Scientist: The target is a DUF5615 family PIN-like protein from Bacteroidota: MKILFDQNISFRLVNRVKDIFPLAHQVREVGIENFSDREIWLYAQKENYIIVTFDSDFYDFSVIWGQPPKIILIKSFNQTSDNIEGLLRKHLKTIHAFSEDEELACLEIIDRASKK

The starting binder is a nanobody: QVQLQESGGGLVQAGGSLRLSCAASGSVFRFYNMGWYRQAPGKEREQVAGITSDGVIVYADSVKGRFTISRDNDTVYLQMNSLKPEDTAVYYCAAAHEDNASFGRDMEYWGQGTQVTVSS

Folding the sequences together gives this model.
Amino acid sequence: MKILFDQNISFRLVNRVKDIFPLAHQVREVGIENFSDREIWLYAQKENYIIVTFDSDFYDFSVIWGQPPKIILIKSFNQTSDNIEGLLRKHLKTIHAFSEDEELACLEIIDRASKK
Amino acid sequence: QVQLQESGGGLVQAGGSLRLSCAASGSVFRFYNMGWYRQAPGKEREQVAGITSDGVIVYADSVKGRFTISRDNDTVYLQMNSLKPEDTAVYYCAAAHEDNASFGRDMEYWGQGTQVTVSS
Repeated sequence: MKILFDQNISFRLVNRVKDIFPLAHQVREVGIENFSDREIWLYAQKENYIIVTFDSDFYDFSVIWGQPPKIILIKSFNQTSDNIEGLLRKHLKTIHAFSEDEELACLEIIDRASKK
Repeated sequence: QVQLQESGGGLVQAGGSLRLSCAASGSVFRFYNMGWYRQAPGKEREQVAGITSDGVIVYADSVKGRFTISRDNDTVYLQMNSLKPEDTAVYYCAAAHEDNASFGRDMEYWGQGTQVTVSS
């Protein structure tokens, strides 16, 4: 599966997860950091990426325009690279099943450890 | 031995809201993935939402932004807002052990279903 990480997700994190997501890129790596959110959406659709983001705007676009692309929204108050890497590794099996499902469009990772 | 019982279905006007509940008994459900499915007349059963034992939520295109799944220990809920006539179906609760299935049609345990009818 091809993962496109939003600009707000560190490219150092992207490099650290290449063992589980070898086709992952961050928007700066594909040269679209100056695109609007809608343009990033269309790029992901055309290039068959799943968007991983903290930003509910991409989730809102999924509500309005549907898939493709699929959206993974991470809901956490702890957005450190170590924590986000841990969440992605913890849920890897579910993310993989989601990526192969034909009907499911949105996946939310809710970090319960950040709920205080 | 696992039993699932849906409640909260009914008749509602388009634009209205309903809240479905599914009570589970017979097992320790903190290790179970749970979901809501629906089947309209003449259509195949489809998953509308799912929630895993470890905090992942999924939604189908047709309901995202309108439906919200949640759970506490042995109960799963589906809040359905902005209902459309196309949401008319029998709604089923389903569960599977986290080792066996996350979502999809191969869930292990199914409720009897609750009718939701949305009038135009």

Numbering is sequential along each chain, with no antibody scheme. Where is the site?

Colleague: The binder's CDR2 pairs backbone to backbone with the target strand spanning A105 to I110. CDR2 and CDR3 also touch the target helix bearing H91, T94, A97 and F98, while the framework approaches the loops around Q67 and E103. All structures and binding changes here are computed by a model, not measured.

Scientist: The first step is I57L with R105H. Binder I57 pairs with target E108 and rests on I110; R105, in CDR3, has no lasting contact. Is this variant worse at binding?

Colleague: No, it's predicted to be better, and becomes the baseline. L57 keeps the pairing and lies against both E108 and I110, while H105 hydrogen-bonds to target E103. Either gain could account for it.

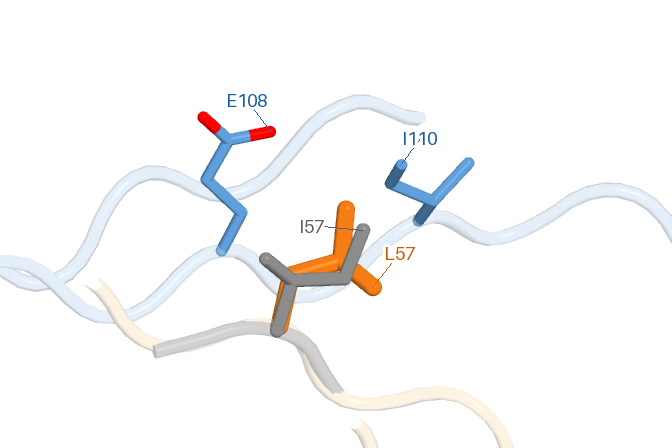
I57L beside target E108 and I110, with the old side chain gray, the new one orange and target residues blue. The close-ups each come from a single predicted structure, whose polar contacts are dashed; only those that persist from model to model count as bonds in the text.

Scientist: Next come V56I and G104N. Binder V56 nestles against target H91, T94 and L107; G104 grazes target D101. Is affinity enhanced?

Colleague: No, predicted affinity is greatly diminished. I56 adds target I109, but binder H105 and Q47 lose their hydrogen bonds to E103. Replacing the flexible glycine may disturb CDR3, though isoleucine could also be responsible.

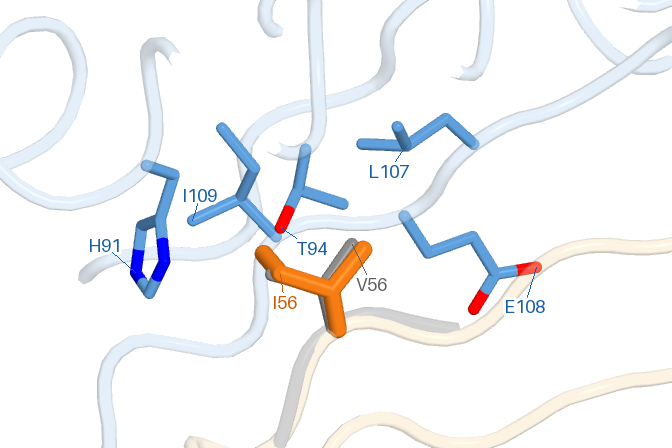
V56I among target H91, T94, L107 and I109.

Scientist: Take V56K at that same patch, with S102F, where the CDR3 serine brushes target T94 and A97. Does the binder bind more or less avidly?

Colleague: Far less avidly, the model suggests, and it finds no reliable arrangement for the pair. A charge in a largely nonpolar patch could be costly, as could a bulky ring beside the helix.

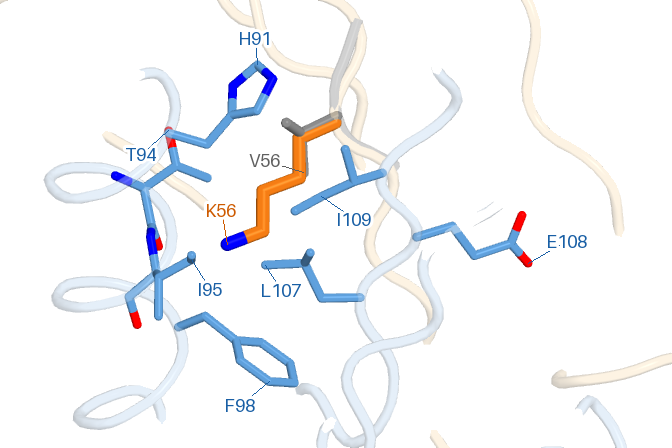
V56K laid onto the earlier design's pose, near target H91, T94 and L107.

Scientist: Now D54G, V58A and H105K. Binder D54 hydrogen-bonds to target H91, V58 covers L104 and L107, and H105 bonds to E103. Does it hold on any differently?

Colleague: Not really; the predicted hold is about the same, and the baseline stays. G54 and K105 only skim their partners, and A58 keeps just L104. Binder F103 picks up target L107 and T94, which may compensate.

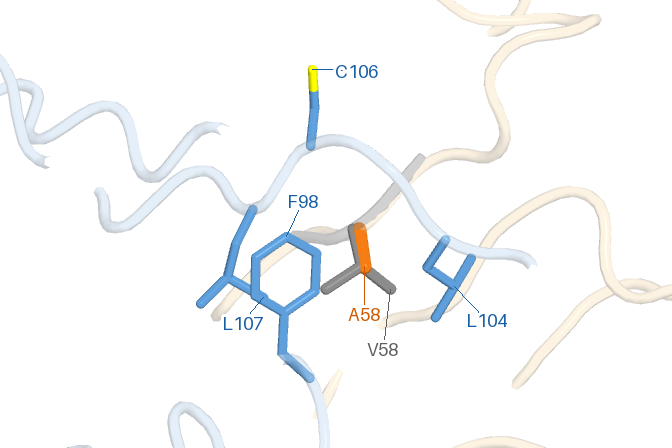
V58A near target L104 and L107.

Scientist: What about Y59R alone? The binder's Y59, in CDR2, pairs through its backbone with target A105 and C106. Is binding worse?

Colleague: No, the prediction is better, so this is the new baseline. R59 keeps the pairing and hydrogen-bonds to the target's own Y59 and S62. Its length and multiple donors probably let it bridge from strand to helix. Framework Q47 also gains bonds to target D101 and E103.

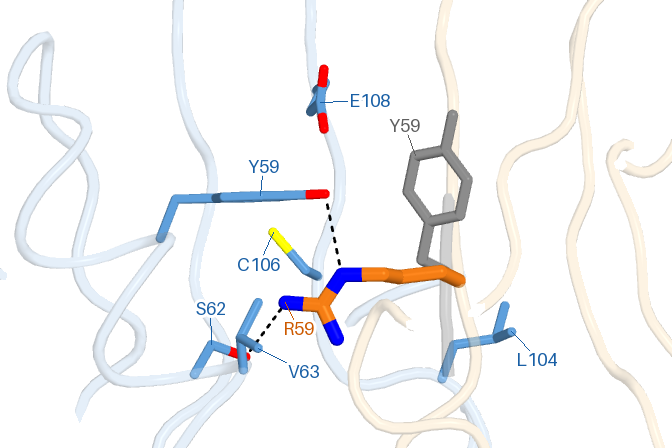
Y59R near target Y59, S62 and C106.

Scientist: This step combines D54G, V58N and S102G. Binder D54 now leans on target K90 and H91, V58 on L104 and L107, and S102 bonds to T94. Does affinity improve?

Colleague: No, computed affinity falls steeply, with no trustworthy placement. D54G was tolerated in an earlier combination, so suspicion falls on polar asparagine facing two leucines, or on glycine loosening CDR3.

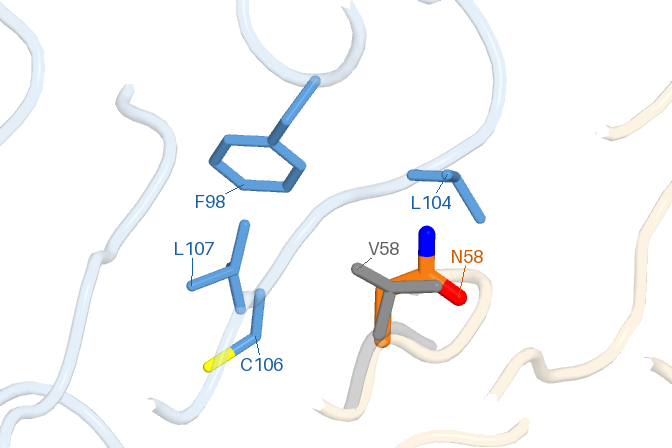
V58N laid onto the earlier design's pose, near target L104 and L107.

Scientist: Consider D54E, V56L and S102P. Binder D54 and S102 sit as just described, and V56 touches target H91 and L107. More avid binding, or less?

Colleague: More avid, by prediction, and all three enter the baseline. E54 hydrogen-bonds to H91, L56 spans H91, T94, L107 and I109, and P102 settles against T94 and A97. Longer reach and a stiffer CDR3 are plausible reasons, though this step can't separate them.

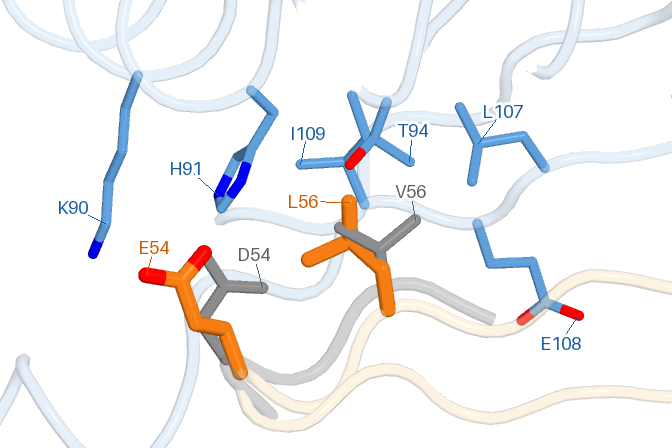
V56L and D54E near target H91, T94, L107 and I109.

Scientist: Then L56I, R59S and G104S. Binder L56 fills that four-residue patch, R59 bonds to target Y59 and S62, and G104 grazes D101. Does the hold change?

Colleague: Yes, the modelled hold is much weaker. I56 touches the same residues, but S59 keeps only the backbone pairing, and S104 has no regular partner. Binder Q47 also loses its bonds to D101 and E103. Serine is probably too short to replace arginine, though any of the three may contribute.

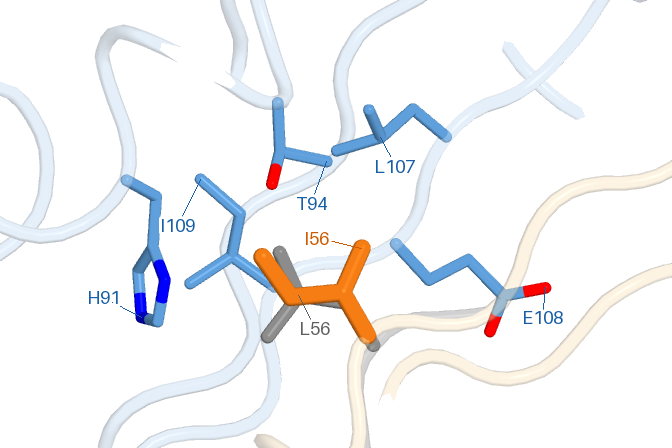
L56I among target H91, T94, L107 and I109.

Scientist: Suppose we make L57N and R59L. Binder L57 lies on target E108 and I110, and R59 reaches Y59 and S62. Is that worse at binding?

Colleague: Yes, far worse in the prediction. N57 gains a hydrogen bond to E108 but leaves I110, and L59 retains only its backbone bonds. One new polar contact apparently can't repay the lost nonpolar cover and arginine's bonds.

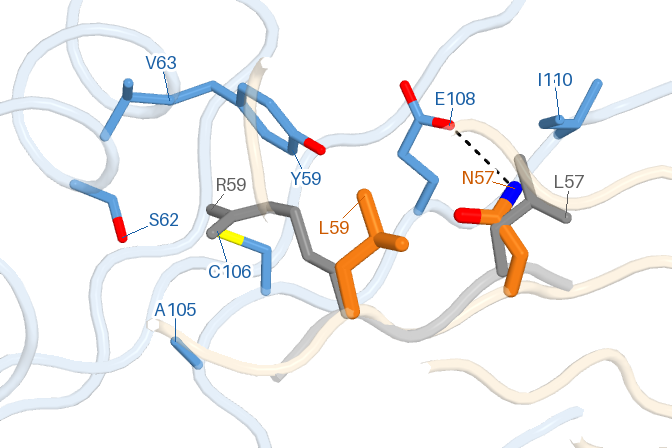
R59L and L57N near target Y59, S62, E108 and I110.

Scientist: How about E54D, L56N and L57F? Binder E54 bonds to target H91, L56 fills the patch around L107, and L57 covers E108 and I110. Is affinity enhanced?

Colleague: No, it's predicted to drop sharply. D54 and F57 keep their predecessors' partners. N56 bonds to H91 and the I110 backbone but gives up T94 and L107, and binder Q47's bonds to D101 and E103 go. The patch may prefer hydrocarbon, though that mutation isn't isolated.

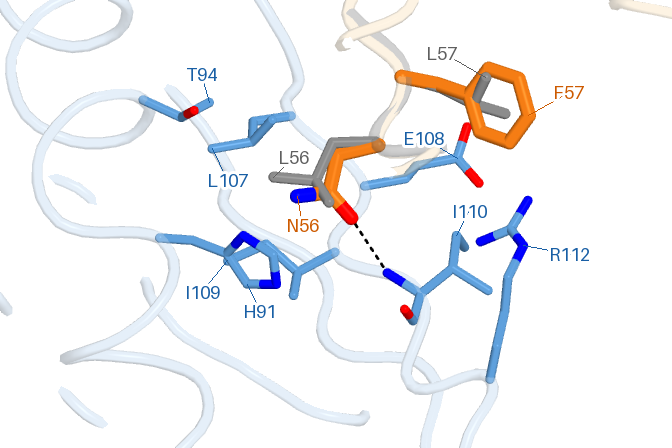
L56N and L57F near target H91, L107, E108 and I110.

Scientist: Take R59I by itself, replacing the arginine that bonds to target Y59 and S62. Does it bind more or less avidly?

Colleague: Less avidly, according to the model. I59 keeps the strand pairing and touches target Y59 and C106, but its side chain cannot hydrogen-bond. That suggests nonpolar contact alone doesn't match what arginine offers.

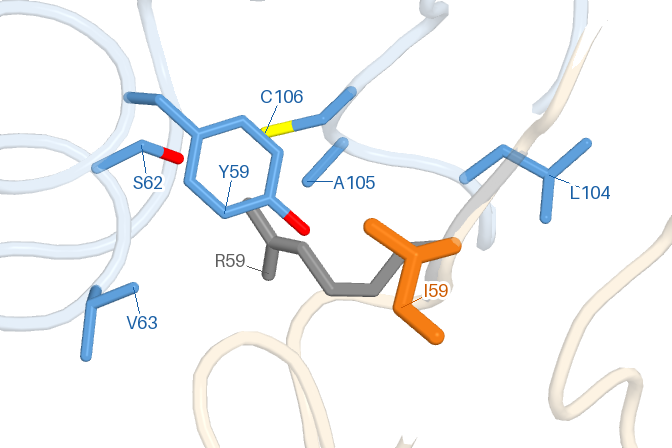
R59I near target Y59, S62 and C106.

Scientist: And R59K with D99M? Binder R59 has those same two bonds, and D99, in CDR3, just brushes target K93. Does it hold on differently?

Colleague: Yes, its predicted hold weakens greatly. K59 bonds to target Y59 and forms a salt bridge with E108, but misses S62. M99 has no persistent contact, and binder Q47 loses its bonds to D101 and E103. Positive charge alone may be insufficient at 59, or removing the aspartate may be the cost.

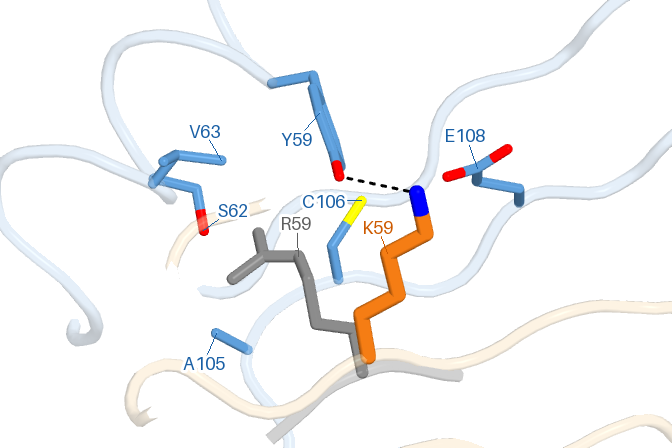
R59K near target Y59, S62 and E108.

Scientist: Next are G55T and L56V. Binder G55, in CDR2, skims target I110, and L56 touches H91, T94, L107 and I109. Is binding worse?

Colleague: Yes, it's computed to be much worse. T55 rests on I110, but V56 falls short of T94, and binder Q47 comes away from D101 and E103. Valine may underfill the patch, or threonine may strain a turn that suits glycine.

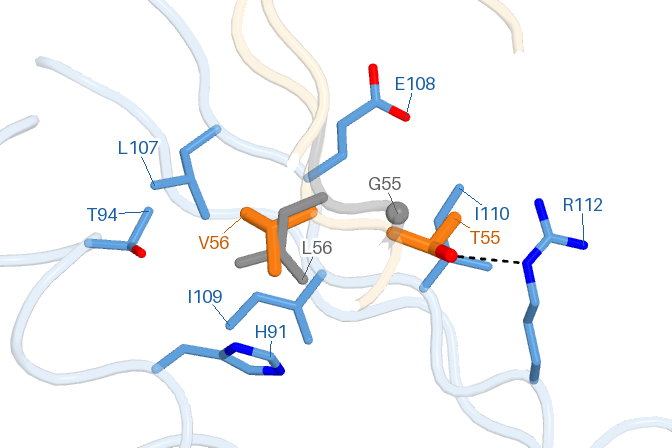
L56V and G55T near target T94, L107 and I110.

Scientist: What of L57A and V58Q? Binder L57 covers target E108 and I110, and V58 covers L104 and L107. Does affinity rise?

Colleague: No, expected affinity is far lower, and the model cannot place the binder with confidence. Both mutations remove nonpolar surface from the pairing strand, which probably helps shield its backbone bonds from water.

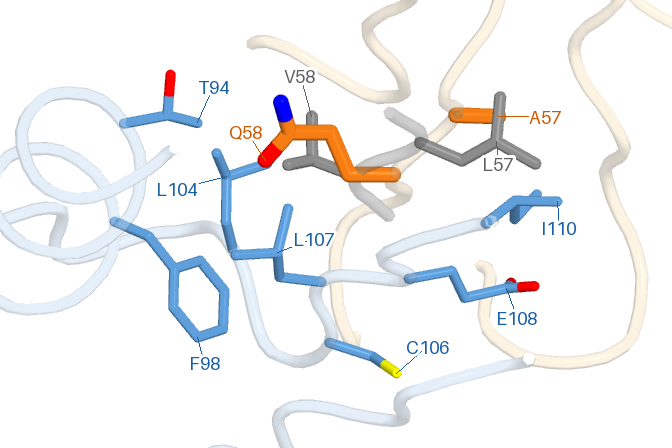
V58Q and L57A laid onto the earlier design's pose, near target L104, L107 and I110.

Scientist: Now G55S, L56P and G104A. The binder's glycines graze target I110 and D101 respectively, and L56 occupies the patch around L107. More avid, or less?

Colleague: Much less avid in the prediction, with no dependable structure for the complex. Proline lacks a backbone NH and could distort the approach to the strand, while replacing the glycines restricts both loops. Their shares are unknown.

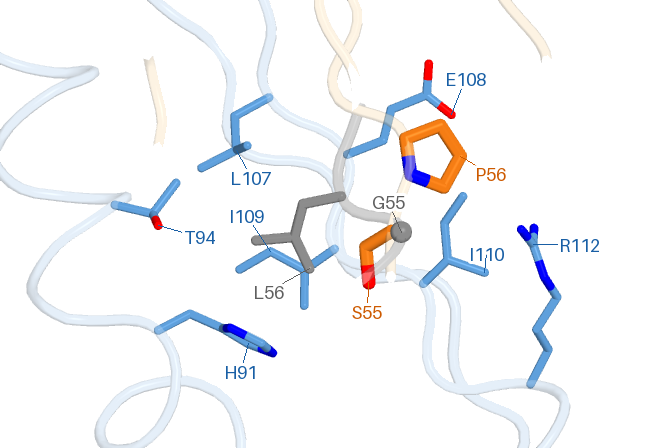
L56P and G55S laid onto the earlier design's pose, near target L107, I109 and I110.

Scientist: Take P102S alone. Binder P102 sits against target T94 and A97. Does the hold differ?

Colleague: Yes, the binder is predicted to lose much of its hold. S102 only brushes K93, T94 and A97, and binder Q47 loses its bonds to D101 and E103. This single reversal shows that proline matters in the modelled baseline, probably by fitting the helix and steadying CDR3.

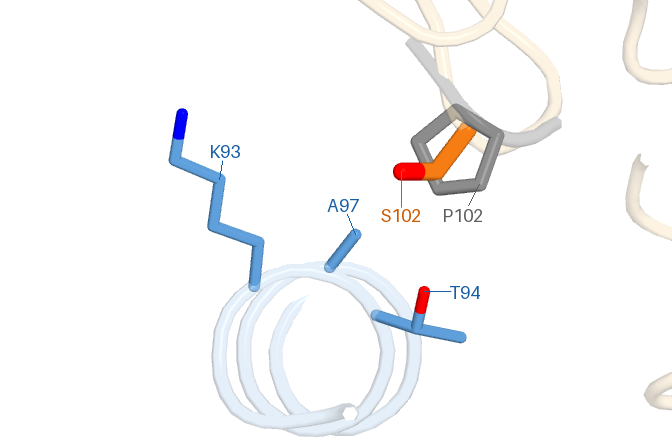
P102S near target K93, T94 and A97.

Scientist: Which design comes out best overall?

Colleague: The one carrying D54E, V56L, I57L, Y59R, S102P and R105H. Its modelled interface is confident, and its predicted binding is far better than the starting binder's: QVQLQESGGGLVQAGGSLRLSCAASGSVFRFYNMGWYRQAPGKEREQVAGITSEGLLVRADSVKGRFTISRDNDTVYLQMNSLKPEDTAVYYCAAAHEDNAPFGHDMEYWGQGTQVTVSS

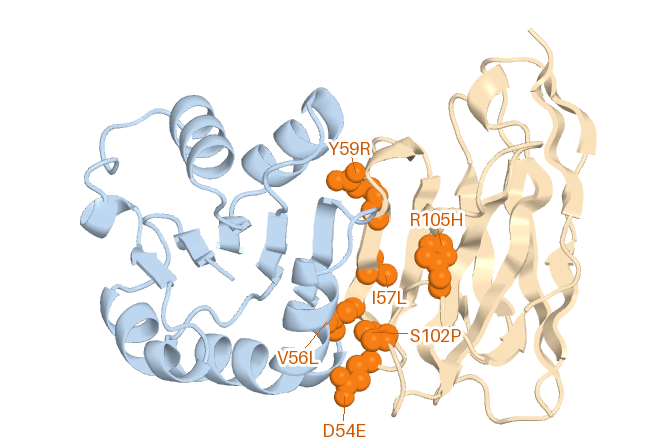
The final complex, with the target pale blue, the binder pale orange and side chains that differ from the start as orange spheres.

Scientist: So what does this target want from a binder?

Colleague: The predictions favor a CDR2 whose positions 57 and 59 pair with the target's backbone at E108, A105 and C106. Nonpolar side chains flank that pairing: leucine at 56 between helix and strand, leucine at 57 over target I110, and valine at 58 against L104 and L107. The clearest preferences, each backed by a single mutation, are arginine at binder 59, bonding to target Y59 and S62, and proline at binder 102 against T94 and A97.

Binder F103 covers target A97, F98 and L104, while framework Q47 and D61 add hydrogen bonds to the target's loops. Binder E54 and H105 supply polar contacts to H91 and E103, though those positions appear more forgiving.

The predictions argue against replacing R59 or P102. With less certainty, since those mutations came in combinations, they also disfavor polar or charged side chains at binder 56 to 58, proline at 56, and replacing the glycines at 55 and 104.